User: How can a small protein hold on to an exposed strand edge, where backbone groups need hydrogen-bond partners and oily side chains lie beside charged ones? The target is the Brachyspira UPF0102 protein BHWA1_02005, and the design is a 71-residue minibinder.

Target: MANKKIIGNLGEDIALEYLEKLGYTLIERNFKGKKTRGEIDLVMTKGVVIVFIEVKYRRQGSFGYAACSISDRKKKKLYETAEEYLIEKGLSFNQKCSFGAVLIDDTHYNREISFIEDIFI

Starting binder: QYFNPDKARQITRLREAGDTIYVEVEFRTPDESHILSATLRDGEITVEDPDGVFSDELKERIRALTRRFAQ

Computed backbone of the complex, before any changes:
Amino acid sequence: MANKKIIGNLGEDIALEYLEKLGYTLIERNFKGKKTRGEIDLVMTKGVVIVFIEVKYRRQGSFGYAACSISDRKKKKLYETAEEYLIEKGLSFNQKCSFGAVLIDDTHYNREISFIEDIFI
Amino acid sequence: QYFNPDKARQITRLREAGDTIYVEVEFRTPDESHILSATLRDGEITVEDPDGVFSDELKERIRALTRRFAQ
Repeated sequence: MANKKIIGNLGEDIALEYLEKLGYTLIERNFKGKKTRGEIDLVMTKGVVIVFIEVKYRRQGSFGYAACSISDRKKKKLYETAEEYLIEKGLSFNQKCSFGAVLIDDTHYNREISFIEDIFI
Repeated sequence: QYFNPDKARQITRLREAGDTIYVEVEFRTPDESHILSATLRDGEITVEDPDGVFSDELKERIRALTRRFAQ
């Protein structure tokens, strides 16, 4: 059985391929904010918009799959970490940004991928 | 009259089961929600707009997207 790190990388790989087929392009994986101590799984772009993405991967048979929204605490951490990203890259706070989530429910027989755009609106 | 997706939050779902690929885009505003979907089965893509609110252009876009997931 694969450990958590290997499973986490699989989910990010699946999300990346999926988002690329949706027309997104990767900027960076696994950005870690030194000040916020937050993490952004995928930083993508589509046109002039930078999109900050959280990936959730679950294998069926794992109880506790949450199909619902990301908690307000996690949303706040993601937003703060994205601000740190912009500062570190020397980008304006006027940079067009959005936030999204990719949810992957994977089984031996099927795969369901959900991309939720603009999770803060 | 067609639904204007520009102000809607989008939730895009891909479901793969056997030889069938199902793509769904839900367009959600505070006041309404509409779903546009496409199913690829046996090499044929069927597009469904149950509420009848999406333009032919948007229907063609989900058809093209579904083909991309088949590759």

Model: The binder's first strand pairs with the target strand spanning R111 to E117, while its helix rests against target Y18, K21 and L22. All structures and binding outcomes here are computed predictions, not measurements.

User: Each step builds on the working design, the best so far. Binder Q10, in the first strand, shares a backbone hydrogen bond with target E117. True or false: Q10K changes binding very little.

Model: False; predicted binding improves. Lysine keeps that bond, lies against target E117 and forms a salt bridge with it, so charge pairing probably helps. Q10K enters the working design.

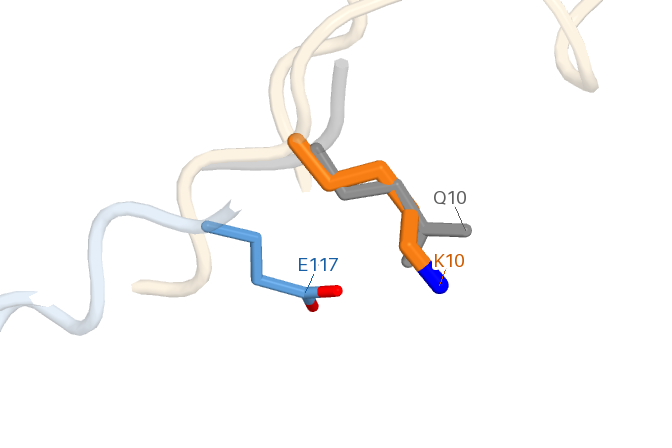
Q10K beside target E117, with the old side chain gray, the new one orange and target residues blue. The close-ups each come from a single predicted structure, whose polar contacts are dashed; the description keeps to bonds found in a majority of the models.

User: Binder K10 holds that bridge, and T12 makes backbone hydrogen bonds to target Y18 and F115. Is K10E/T12I tolerated without loss of affinity?

Model: No, predicted affinity falls sharply. I12 adds packing against target L22 and F115, but E10 only grazes the target strand. Repulsion from target E117 is plausible, though this step cannot separate the substitutions.

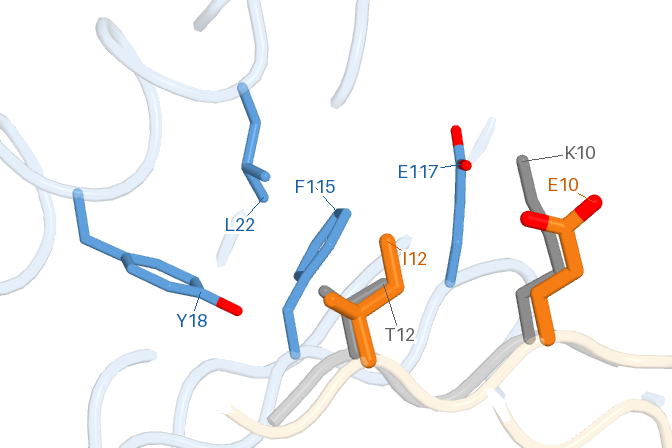
K10E/T12I with target Y18, L22, F115 and E117.

User: Binder I11, in the strand, touches target I116, and L65, in the helix, touches target L22. Is I11L/L65F a gain, a loss or neutral?

Model: A large predicted loss, with no reliable placement of the binder. Altered branching or the bulkier ring might spoil the fit, but neither can be singled out.

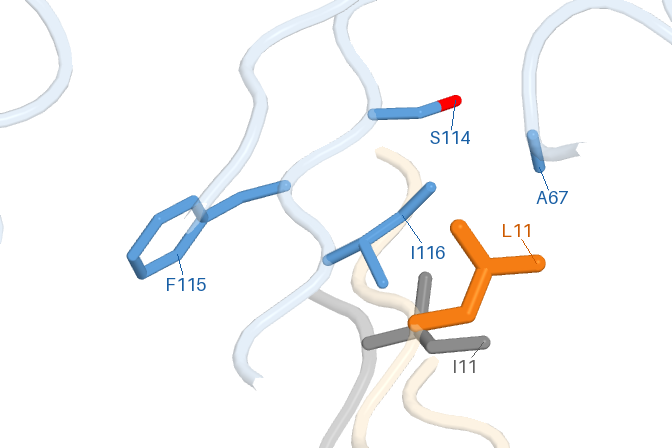
I11L with target A67, S114, F115 and I116.

User: Binder R15, further along the strand, forms a salt bridge with target E112. What is the effect of R15D?

Model: Negative, and strongly so in the prediction. Aspartate puts a like charge beside target E112, probably repelling it. The binder shifts: its A8 reaches target I119 and I121, while contacts with target Y18, R111 and S114 are lost.

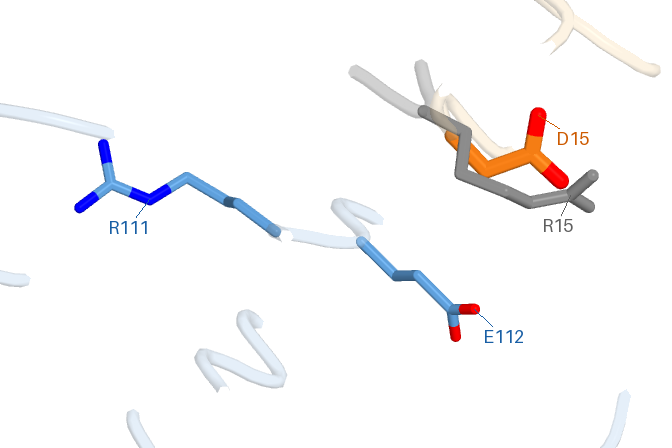
R15D with target R111 and E112.

User: Binder L14 lies against target Y18 and pairs backbones with target I113. Would L14H lose grip?

Model: Yes, its modelled grip loosens. Histidine keeps both contacts, and binder R13 and R15 gain packing with target Y65 and E112 respectively, but T12 loses its bond to target Y18. A polar ring probably suits this oily patch less well.

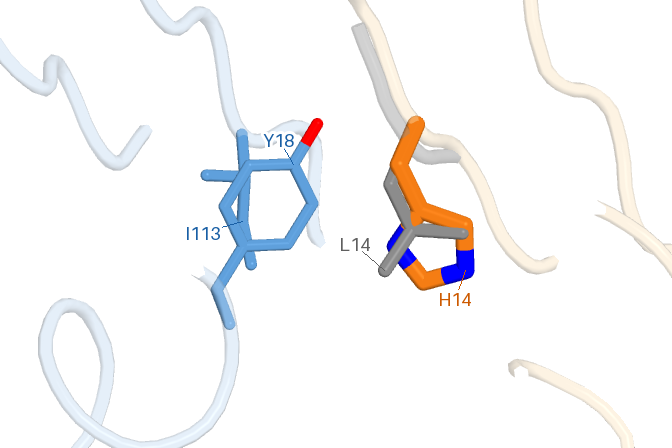
L14H with target Y18 and I113.

User: Binder T12 hydrogen-bonds to target Y18 and F115. Is T12I alone beneficial, detrimental or neutral?

Model: Neutral, as predicted. Isoleucine preserves both backbone bonds and adds contact with target L22 and F115, without clear benefit. That points to K10E as the cause of the earlier loss. The working design keeps T12.

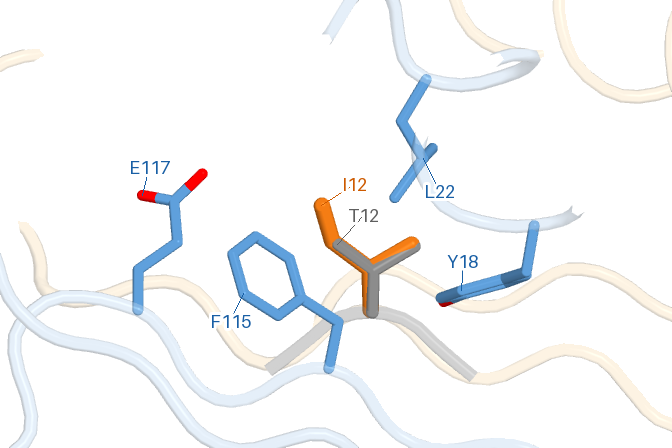
T12I with target Y18, L22, F115 and E117.

User: Binder E16 pairs its backbone with target R111. True or false: E16L changes binding very little.

Model: False; computed binding improves. The backbone bond persists, and binder R68, in the helix, gains a hydrogen bond to target K21. The binder may settle a little differently, though the local contacts do not explain why. E16L is carried forward.

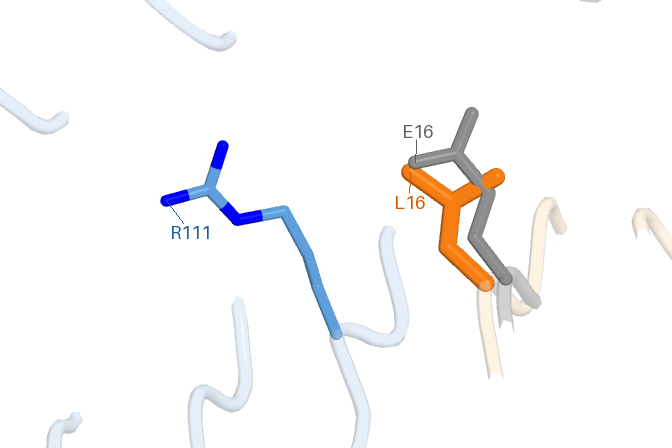
E16L with target R111.

User: Binder N4 sits in a loop with no lasting target contact. Is N4D tolerated without loss of affinity?

Model: Yes, predicted affinity is essentially unchanged. Aspartate also stays unengaged, so its charge presumably matters little. It is not adopted.

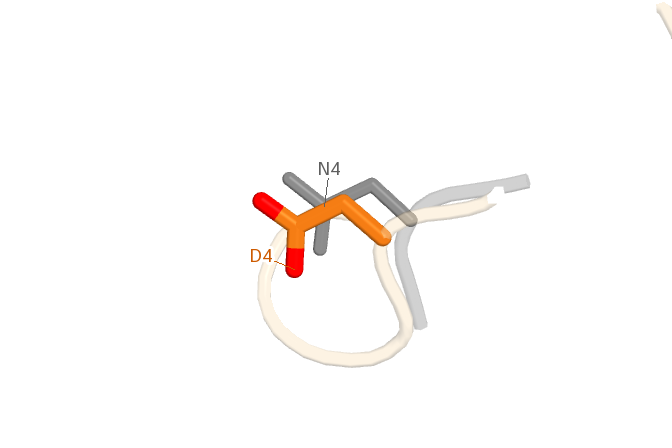
N4D, with no target residue near enough to draw.

User: Binder F69, in the helix, nestles against target Y18, K21 and L22. Label F69Y as gain, loss or neutral.

Model: Loss, by a wide predicted margin. Tyrosine still touches target Y18 and K21 but leaves L22, and binder R68 loses its bond to target K21. The added hydroxyl probably fits poorly in this snug, nonpolar spot.

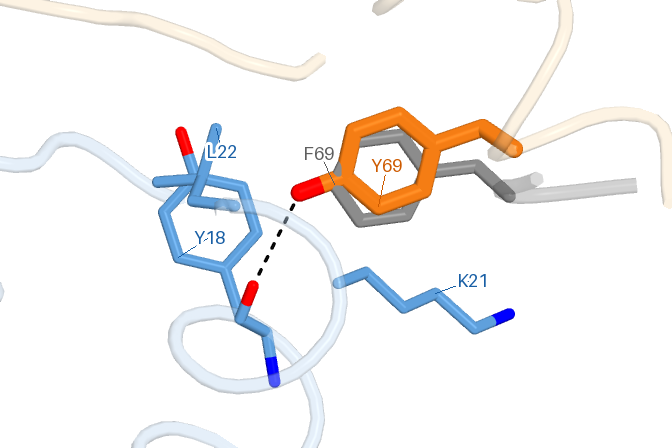
F69Y with target Y18, K21 and L22.

User: Binder R9, early in the strand, hydrogen-bonds to the backbone of target I121. What does R9M do to binding?

Model: Negative, with a large computed drop and no dependable binding arrangement. Methionine's side chain cannot donate a hydrogen bond, which may release this end of the strand.

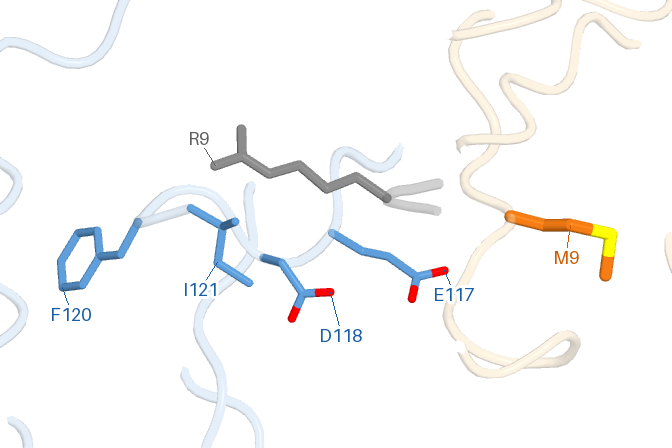
R9M laid onto the earlier design's pose, with target E117, D118, F120 and I121.

User: Binder L14 touches target Y18 and I113, and L16 pairs with target R111. Would L14R/L16T lose grip?

Model: Yes, the expected grip loosens greatly, and the binder's position becomes uncertain. Putting a charge in the oily patch could be costly, in keeping with L14H, but L16T may contribute.

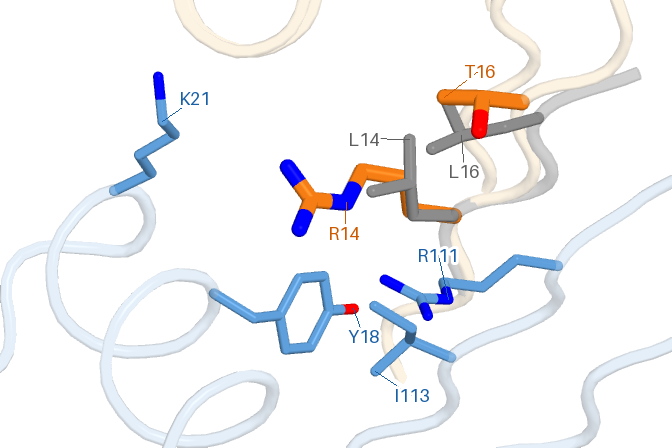
L14R/L16T laid onto the earlier design's pose, with target Y18, K21, R111 and I113.

User: Binder Y22 and R28, in the second strand, have no sustained target contact. Choose a label for Y22R/R28I: beneficial, detrimental or neutral.

Model: Beneficial in the prediction. Neither new residue engages the target consistently, so contacts leave the gain unexplained; an effect on the binder's own sheet is possible. Both join the working design.

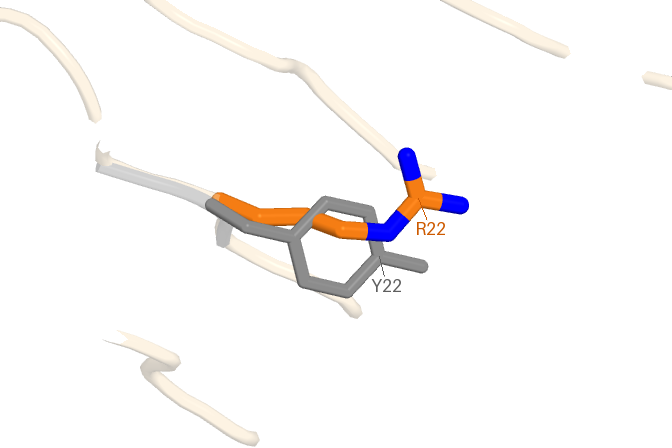
Y22R, with no target residue close enough to show.

User: Binder R9 now only brushes target I116, E117, D118 and I121, while L14 rests on target Y18 and I113. True or false: R9A/L14Y changes binding very little.

Model: False; predicted binding deteriorates severely. A9 has no regular contact, Y14 retains leucine's partners, and binder L16 loses packing it had acquired against target R111. Either the missing arginine or the larger ring could be responsible.

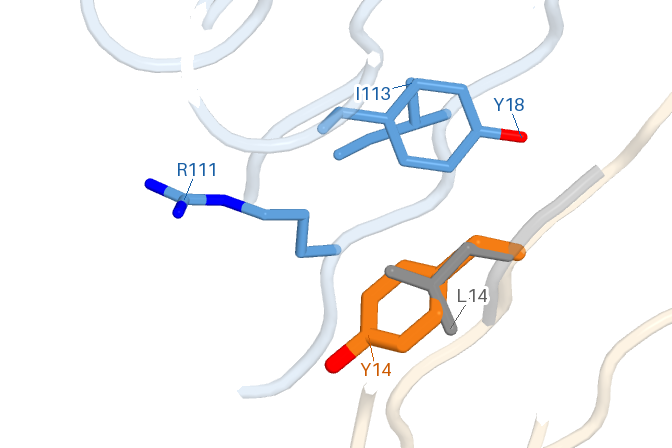
L14Y with target Y18, R111 and I113.

User: Binder K10 meets target E117 through backbone, packing and charge. Is K10A tolerated without loss of affinity?

Model: No, much of the predicted affinity is lost. Only the backbone bond survives, suggesting that lysine's reach and charge provide real support.

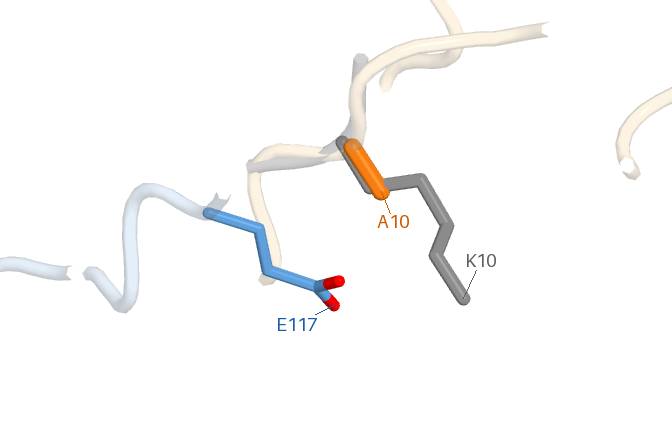
K10A with target E117.

User: Neither binder N4, in the loop, nor V25, in the second strand, steadily touches the target. Is N4D/V25R a gain, a loss or neutral?

Model: Neutral for computed binding. D4 stays unengaged, while R25 forms a salt bridge with target E117 and K10 loses its own. One bridge apparently replaces another. Neither substitution is kept.

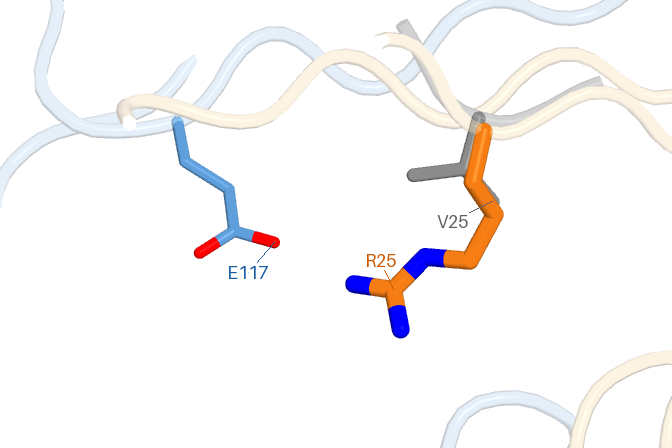
V25R with target E117.

User: Binder T12 bonds to target Y18 and F115 and now also touches target L22. How does T12M affect binding?

Model: Negatively, and the predicted drop is large. Methionine keeps those contacts and adds packing against target F115, so they do not explain it. Threonine and the tolerated isoleucine both branch near the backbone, which may steady the strand better than a long, flexible chain.

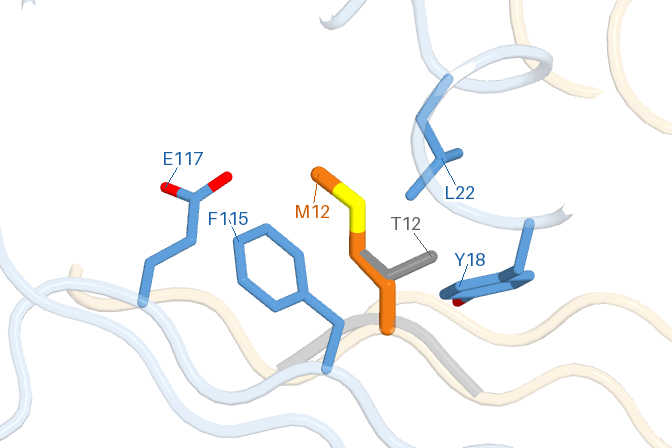
T12M with target Y18, L22, F115 and E117.

User: Binder N4 still lacks a regular target partner. Would N4D alone loosen the current working design's grip?

Model: No, the modelled grip stays about the same, probably because D4 also remains outside the interface. N4 stays.

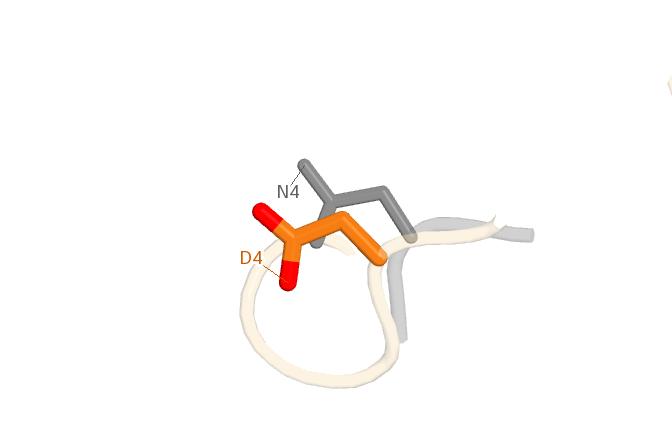
N4D, with no target residue within drawing distance.

User: Which design comes out best overall?

Model: The one carrying Q10K/E16L/Y22R/R28I. It is predicted to bind far better than the start, and its interface is modelled with confidence.

Final binder: QYFNPDKARKITRLRLAGDTIRVEVEFITPDESHILSATLRDGEITVEDPDGVFSDELKERIRALTRRFAQ

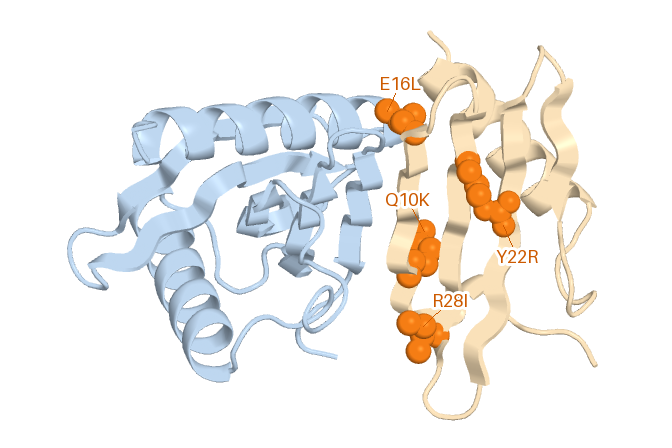
The final complex, with the target pale blue, the binder pale orange and side chains that differ from the start as orange spheres.

User: What does this target want from a binder?

Model: The predictions favor a strand paired along target R111 to E117, with positive side chains at binder positions 10 and 15 facing target E117 and E112. They favor arginine at binder 9, threonine or isoleucine at 12, leucine at 14, and leucine over glutamate at 16. Binder I11 covers target I116, while L65 and F69 supply nonpolar packing against the target helix. Binder R22 and I28 help when introduced together, for unclear reasons.

The same predictions argue against acids facing the target's glutamates, alanine at binder 10, methionine at 9 or 12, histidine at 14, tyrosine at 69, and the I11L/L65F pair. A second positive charge competing for target E117 brings no evident benefit.